# An antibody Fv against a LytTR family regulator

Target, a LytTR family transcriptional regulator from an Acidobacteriota bacterium: MRRVLEEVRSAAAPPKYLKRLAVKNASHTFILQTDEIDWIGAAGNYVELHVGRETHLIRERLSHLEQKLDPEKFARVHRSTIVRVERIKTLHPLFNGDYLIVLHTGAKLNASRIYQEKLLSLLTE

Starting Fv: VH: EVKLVESGGGLVKPGGSLKLSCTASGITVRLHEMSWVRQIPEKRLEWVASIDTDGNIYYPDSVKGRFTISRDNVRNILYLQMSSLRSEDTALYYCARRLLFEYWGQGTLVTVSS VL: DIVMTQAAFSNPVTLGTSASISCRSTKSLQRPNQAGSLYWYLQKPGQSPQLLIYQVSNRASGVPDRFSSSGSGTDFTLRISRVEAEDVGVYYCAQDLGVLATFGGGTKLEIK

A model of the two together, with the target as the first chain:
């Protein structure tokens, strides 16, 4: 079990949105660029940062992280899930009105009706 | 309305080859992960091939090297080329959409016997 | 490979009563924050499989609410309340967690 928590400030002109996260494991801290993230899942008092086949934990609430992330690049799609929109391979309607998101990594995520309006608007840009 | 229609089944000797077709309407084959699933006479269902929207192809070990899935995106047809056929390949072969395996054709029967 | 195990026959049931069909997998099918990968199908005599339940517990379009499914990890159950004659057939569970999709051997529902 790795426990990680951090944030990092860019030295360039201050961006409106978070570009980097410091992720701490048992032996060291490394810097994760937000554009490496495929999707983010809620996990109690932590969020899971999914990067390819790797999962990193940071102590954060999903709603707080959502506010820090670029809303043109990240969309809340479920009460427990934020997705990076450009990583979506396909989007399929389900019988109950939800959507199934298939990422290029093969991960399958539910997009609930409440959250899908923003996602659909971003896919038409 | 989605409709999948398989064809090309028949009787073939062990070691032989056969090409199955699945003609699709109401669904665009290129835009979905499509699969072949066979039903062995003892009622077992077995997935045997998939092709996804990026063109990646997947097989179980039981048919790898002997079966080839492909598609014709212009004609909207999914294919299964089978070679080195064995008696245990005798089955009803279905075309299906893999998202939920919610669309199936009626199947085409392949019988491998000497 | 994930093996899906079902008994070949359910206990015979009287019309209007309840039936349960069990399915067990050799590996957990639960992945937090991802879509569930357990499905139920009915194959009526002479027909192709039809989807009943997707993602463990969701009914497909047109499936009556007397069908329900529950379970987690490796153990799953399909329940049919008020069994009707049209429910006769073979019920398959399936998993589609990764590259290899696998199906159970099927459970035949019989009416007394």
């Amino acid at each position: 079990m790795r426990r990680v928590l951090e944030e990092v400030r860019s030295a360039a002109a201050p961006p409106k949105y978070l570009k980097r996260l410091a992720v701490k494991n048992a032996s060291h801290t490394f810097i994760l660029q937000t554009d490496e993230i495929d999707w983010i899942g809620a996990a109690g008092n932590y969020v899971e940062l999914h990067v390819g086949r790797e999962t990193h934990l940071i102590r954060e609430r999903l709603s707080h992280l959502e506010q820090k992330l670029d809303p043109e690049k990240f969309a809340r799609v479920h009460r427990s899930t934020i997705v990076r929109v450009e990583r979506i391979k396909t989007l399929h309607p389900l019988f109950n009105g939800d959507y199934l998101i298939v990422l290029h990594t093969g991960a399958k995520l539910n997009a609930s009706r409440i959250y899908q309006e923003k996602l659909l608007s971003l896919l038409t840009e | 309305e989605v409709k999948l229609v398989e064809s090309g089944g028949g009787l073939v000797k062990p070691g032989g080859s056969l090409k199955l077709s699945c003609t699709a309407s109401g669904i665009t084959v290129r835009l979905h992960e499509m699969s072949w699933v066979r039903q062995i006479p003892e009622k077992r269902l077995e997935w045997v091939a998939s092709i996804d929207t990026d063109g990646n192809i997947y097989y179980p070990d039981s048919v790898k090297g002997r079966f080839t899935i492909s598609r014709d995106n212009v004609r909207n047809i999914l294919y299964l080329q089978m070679s080195s056929l064995r008696s245990e390949d005798t089955a009803l072969y279905y075309c299906a959409r893999r998202l939920l395996f919610e669309y199936w054709g009626q199947g085409t029967l392949v019988t491998v016997s000497s | 490979d994930i093996v899906m195990t079902q008994a070949a026959f359910s206990n015979p049931v009287t019309l209007g009563t309840s039936a349960s069909i069990s399915c067990r997998s050799t590996k957990s099918l639960q992945r937090p924050n991802q879509a569930g990968s357990l499905y139920w199908y009915l194959q009526k005599p002479g027909q192709s499989p039809q989807l009943l339940i997707y993602q463990v517990s969701n009914r497909a379009s047109g499936v009556p609410d007397r069908f329900s499914s529950s379970g987690s990890g490796t153990d799953f159950t399909l329940r049919i309340s008020r069994v009707e004659a049209e429910d006769v057939g073979v019920y398959y569970c399936a998993q589609d967690l990764g590259v290899l999709a696998t199906f159970g051997g099927g459970t035949k529902l019989e009416i007394k």

The site lay mostly on strands of the target. It included a patch around Trp39 and Glu48, a largely hydrophobic stretch from His92 to Phe95, and the positively charged Lys89 and Lys108. Antibody residues are marked HC (heavy chain) or LC (light chain), numbered sequentially along each chain, and unmarked residues are the target's.

All structures and binding outcomes here came from computation, and none was measured. Each step edited the reference, the best design up to that point, and was compared with it.

## Positions across the antibody's binding face

Step 1 combined LC N33L, Y54L and A60L, and came out far behind in the prediction. In the reference, LC Asn33 lay against Trp39 and Gly41 and hydrogen-bonded to Glu48 and the Ala42 backbone. LC Tyr54 rested on Leu94 and Phe95 and bonded to Asn96, while LC Ala60 touched Phe95. Leucine cannot make side-chain hydrogen bonds, which may have mattered, but the variant had no reliable pose and no edit could be singled out.

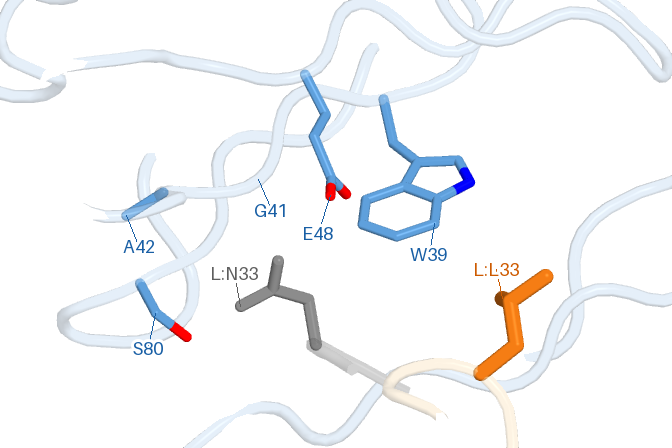
LC N33L near target Trp39, Ala42 and Glu48, overlaid on the reference pose, with the old side chain gray, the new one orange and the target blue. Throughout, dashed lines are the polar contacts of just the one model drawn; the text counts only contacts that most of the models share.

In step 2, HC E33Y was predicted to impair binding severely. HC Glu33, in CDR-H1, had no steady target contact, yet with tyrosine there the complex could not be placed confidently. Losing a negative charge near a lysine-bearing surface, or adding a bulky ring, may have been responsible.

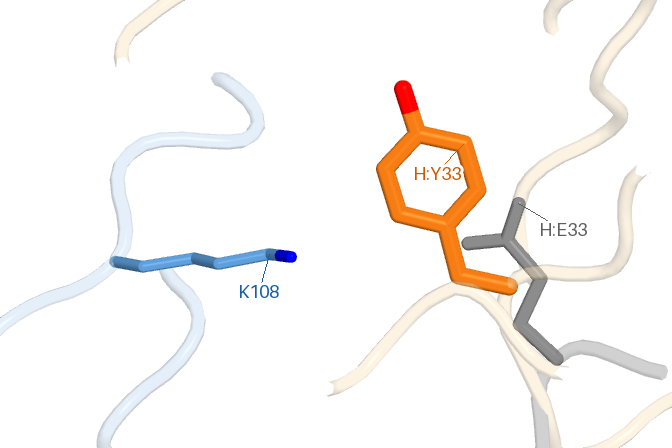
HC E33Y with target Lys108.

Step 3, LC L97M, was predicted to bind more tightly and became the reference. Neither side chain at this CDR-L3 position touched the target steadily, and HC Leu100 lost its packing on Phe95. The contacts did not explain the gain, though flexible methionine may have fitted better within the antibody.

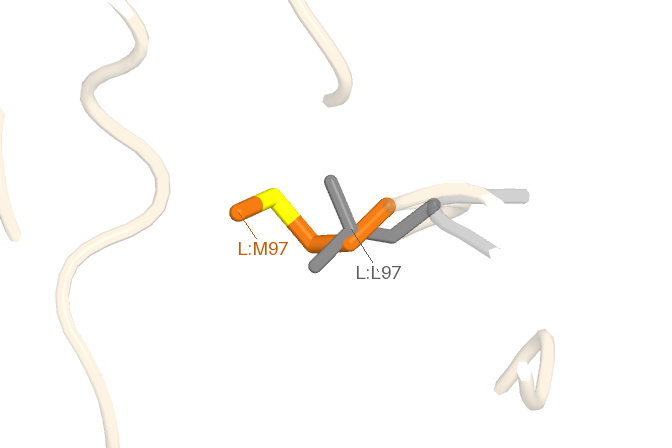
LC L97M, with no target residue close enough to draw.

## CDR-H2, CDR-L1 and their neighbors

Step 4 brought together HC D54Y, LC P32R and LC A35P, giving what was expected to be a much weaker binder. HC Tyr54 lay against Lys89 and His104 in place of the aspartate's salt bridge to Lys89, and LC Arg32 only grazed Ala42 and Ala43. LC Ala35 had packed against Lys108 and shared a backbone hydrogen bond with it, whereas proline made no steady contact. Proline lacks an amide hydrogen and restricts the backbone, making it a plausible but unproven cause.

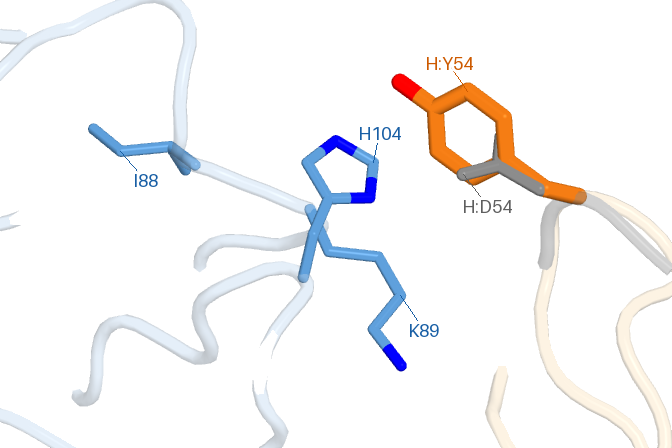
HC D54Y with target Ile88, Lys89 and His104, the old binder overlaid on the new pose.

For step 5, the edits were LC A35E, Y54S and S61I, and predicted binding was far weaker. No dependable pose emerged. Glutamate might seem a natural partner for Lys108, but LC Ala35 had met that residue backbone to backbone, perhaps leaving little room. Serine also removed the LC Tyr54 ring from Leu94 and Phe95, and isoleucine added bulk where LC Ser61 had touched Phe95.

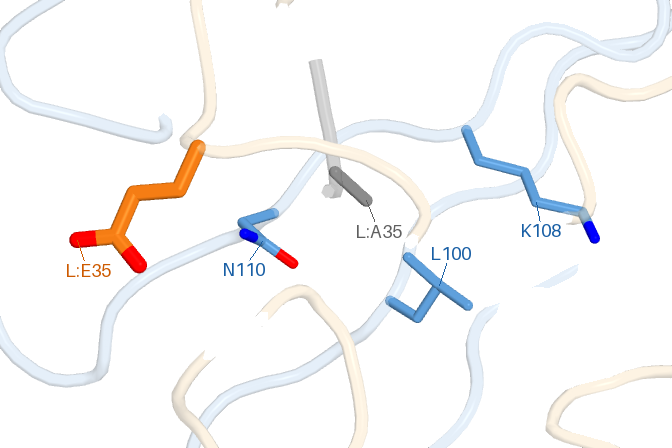
LC A35E near target Leu100, Lys108 and Asn110, overlaid on the reference pose.

HC L100Y, LC N33L and LC Y54L made up step 6, which fell far behind in the prediction. HC Leu100 had only brushed Leu94 and Phe95, while LC Asn33 now bonded to Ser80 as well as the Ala42 backbone. The variant's pose was unresolved. Its shared edits with step 1 cast suspicion on the LC leucines and left HC Tyr100 hard to judge.

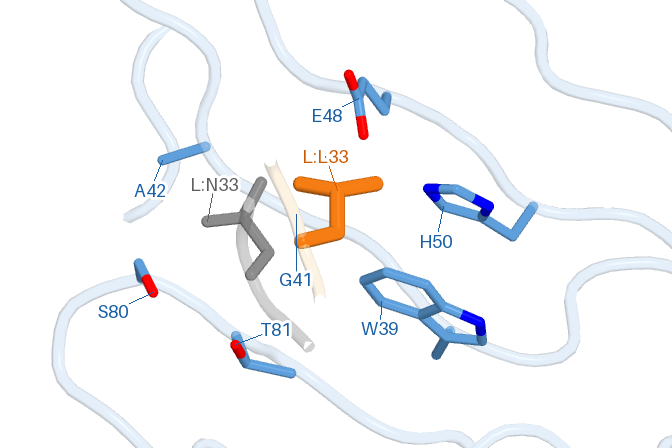
LC N33L near target Trp39, Gly41, Ala42 and Ser80, overlaid on the reference pose.

Step 7 paired HC D54N with HC R97T. It was predicted to improve binding, and both edits were carried forward. HC Asn54 gave up the salt bridge to Lys89 but packed against that lysine and hydrogen-bonded to His104, while HC Glu33 formed its own salt bridge to Lys89. HC Arg97 had been in slight contact with His92, and threonine had no steady contact. HC Leu99 shifted from Leu100 to Val102, and HC Arg98 came near the like-charged Lys108. Either edit could have driven the gain, but the aspartate evidently was replaceable.

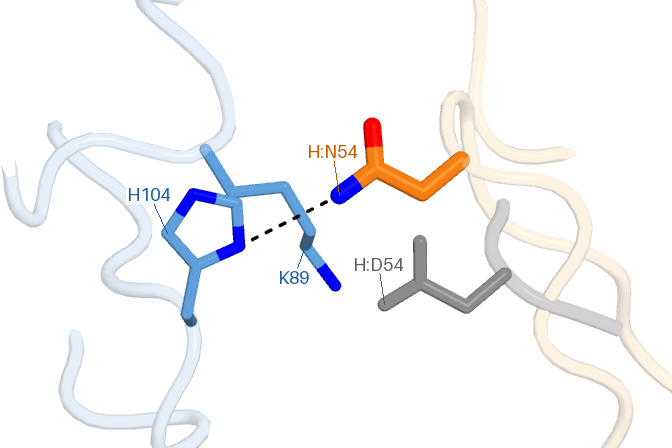
HC D54N with target Lys89 and His104.

The single edit of step 8, LC S37M, was predicted to weaken binding greatly. Neither residue contacted the target steadily. Elsewhere, the HC Glu33 salt bridge to Lys89 and the LC Asn33 bond to Ser80 disappeared, although the LC Gly98 backbone gained a bond to Lys108. The larger side chain may have displaced CDR-L1 and its neighbors.

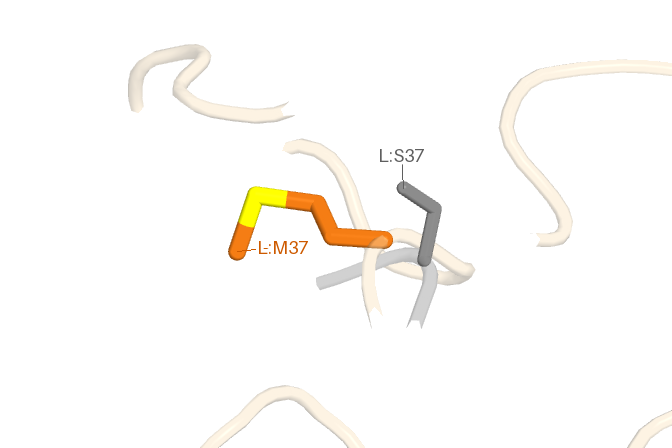
LC S37M, with no target residue within drawing range.

With HC T53V, LC Q30D and LC P32R, step 9 came out ahead in the prediction and became the reference. LC Pro32 had only skimmed Trp39, whereas arginine lay against Ala43 and formed a salt bridge with Glu48. HC Val53 turned a faint contact with Thr90 into packing, and LC Asn33 gained contact with Thr81. LC position 30 had no steady contact before or after. The new charge pair was an attractive explanation, though not isolated, and the same arginine had not made that salt bridge in step 4.

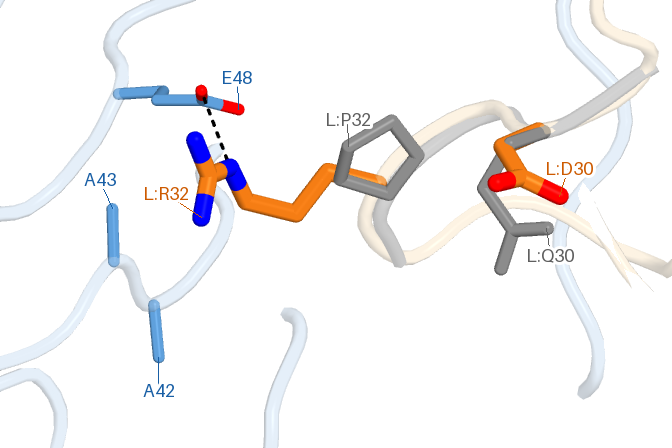
LC P32R and Q30D with target Ala42, Ala43 and Glu48.

Step 10 introduced HC D52P, HC V53Y and LC N33D, and the design was expected to be a far weaker binder. Proline removed the acid through which HC Asp52 had paired with Lys89, and tyrosine put a large ring where HC Val53 had met Thr90. Aspartate at LC 33 lacked asparagine's side-chain hydrogen-bond donor and brought negative charge near Glu48. Without a trustworthy pose, these remained possible causes.

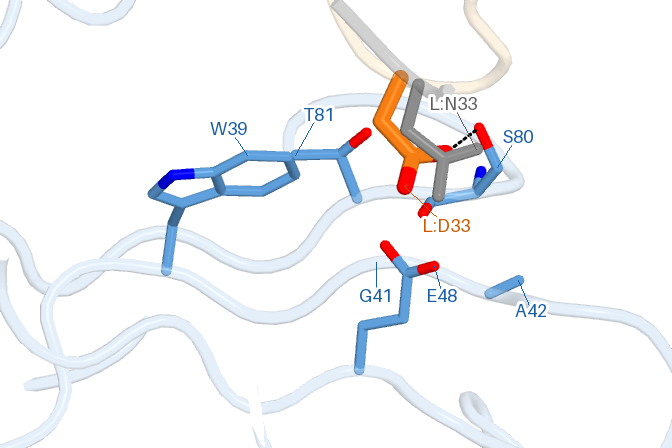
LC N33D with target Trp39, Ala42, Glu48 and Ser80.

In step 11, HC E102D, LC R32P and LC A35P together were predicted to impair binding sharply. The edits shortened HC Glu102, which had hydrogen-bonded to His92, removed the arginine paired with Glu48, and again put proline opposite the Lys108 backbone. The model could not settle on a pose. Earlier references had accommodated LC Pro32, so the other edits probably contributed.

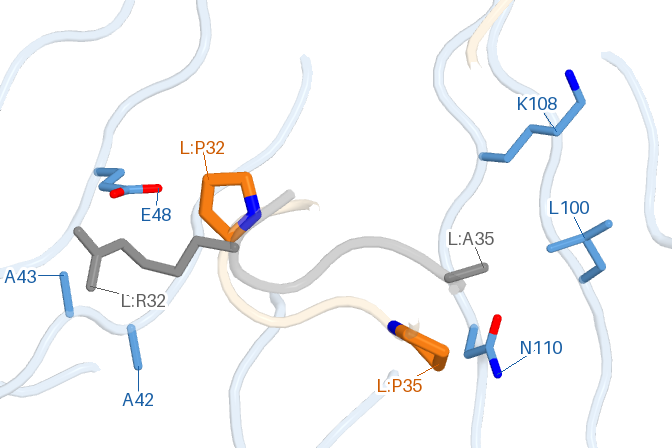
LC A35P and R32P with target Ala43, Glu48, Lys108 and Asn110.

## The surface from His92 to Asn110

Step 12, LC D96E, left predicted binding about level, and the reference was kept. LC Asp96 in CDR-L3 had formed a salt bridge with Lys108, which the longer glutamate hardly reached. That particular bridge therefore seemed to add little.

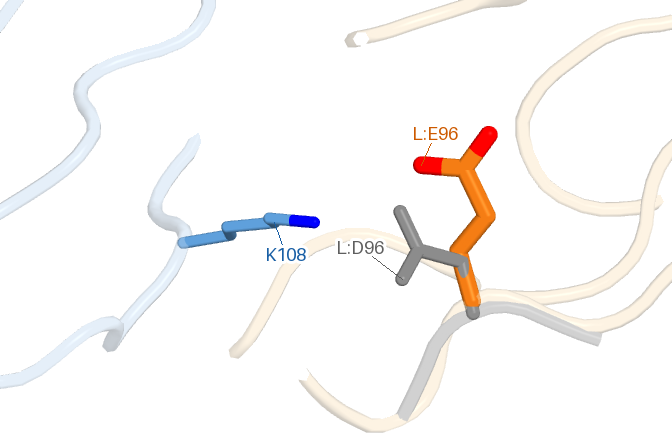
LC D96E with target Lys108.

Step 13 joined HC L99I, LC Y54Q and LC D96E, and was predicted to bind much more weakly. No pose was reliable. Since LC D96E alone had been neutral, suspicion fell on the other edits. Isoleucine branches closer to the backbone than HC Leu99, which had fitted against His92 and Val102. Glutamine could still hydrogen-bond but offered Leu94 and Phe95 no ring.

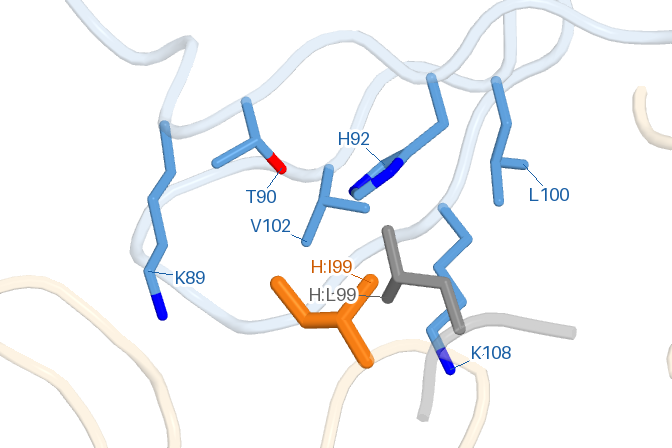
HC L99I with target His92, Leu100 and Val102.

The prediction put step 14, HC L100T with LC N33A and Q55E, far behind. Threonine offered less hydrophobic surface where HC Leu100 had packed on Leu94. Alanine removed the amide of LC Asn33, and glutamate added charge where LC Gln55 had bonded to Asn110. The pose was uncertain, and the effects could not be separated.

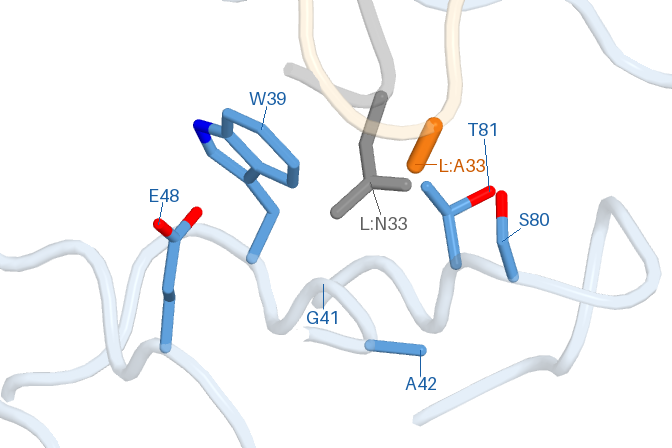
LC N33A near target Trp39, Ala42, Ser80 and Thr81, overlaid on the reference pose.

Step 15 made LC Y54T alone, which was predicted to cause a large loss of binding. Threonine still touched Phe95, but lost the tyrosine's packing on Leu94 and its bond to the Asn96 backbone. Other contacts also lapsed, including HC Leu100 with Leu94 and HC Asn54 with Lys89. This framework tyrosine apparently helped seat the whole interface, consistent with steps 1, 5, 6 and 13.

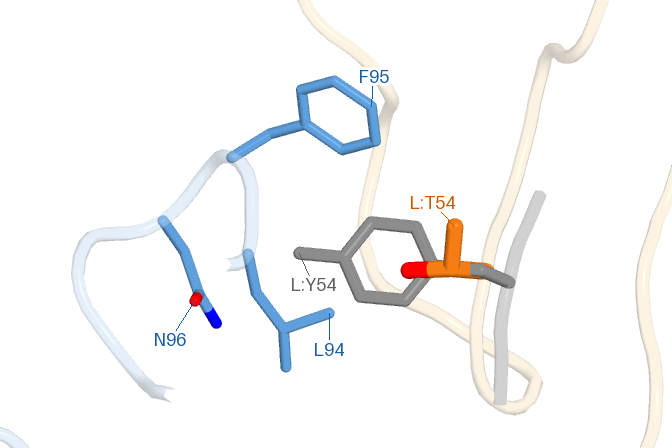
LC Y54T with target Leu94, Phe95 and Asn96.

## What the target wants

The best design came from step 9 and carried HC T53V, D54N and R97T with LC Q30D, P32R and L97M. It had a confidently modelled interface and was predicted to bind far more tightly than the start.

Final Fv: VH: EVKLVESGGGLVKPGGSLKLSCTASGITVRLHEMSWVRQIPEKRLEWVASIDVNGNIYYPDSVKGRFTISRDNVRNILYLQMSSLRSEDTALYYCATRLLFEYWGQGTLVTVSS VL: DIVMTQAAFSNPVTLGTSASISCRSTKSLDRRNQAGSLYWYLQKPGQSPQLLIYQVSNRASGVPDRFSSSGSGTDFTLRISRVEAEDVGVYYCAQDMGVLATFGGGTKLEIK

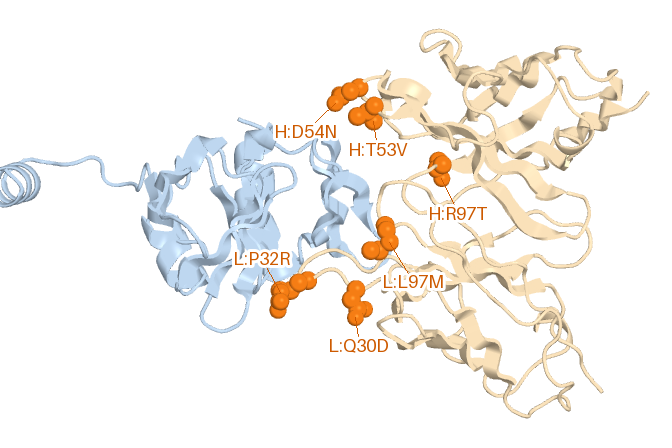
The final complex, with the target pale blue, the binder pale orange and the side chains that differ from the start as orange spheres.

The predictions favored hydrophobic cover from His92 to Phe95. Tyrosine at LC 54, able to both pack and hydrogen-bond, had the clearest support. The leucines at HC 99 and 100, LC Leu51, and small residues at LC 60 and 61 completed that surface.

In CDR-L1, the favored design had arginine at LC 32 for Glu48, asparagine at LC 33 for Ala42 and Ser80, and alanine at LC 35 against the Lys108 backbone. Around Lys89 and Thr90, it had an acid at HC 52, valine at HC 53 and a neutral amide at HC 54. These preferences rested on combined edits and were less certain, while LC 96 accepted either acid.

The predictions argued against replacing LC Tyr54 with a smaller side chain and, more tentatively, against losing the LC Asn33 amide or placing proline at LC 35. They also disfavored tyrosine at HC 33 and methionine at LC 37, although neither position had touched the target steadily when it was edited.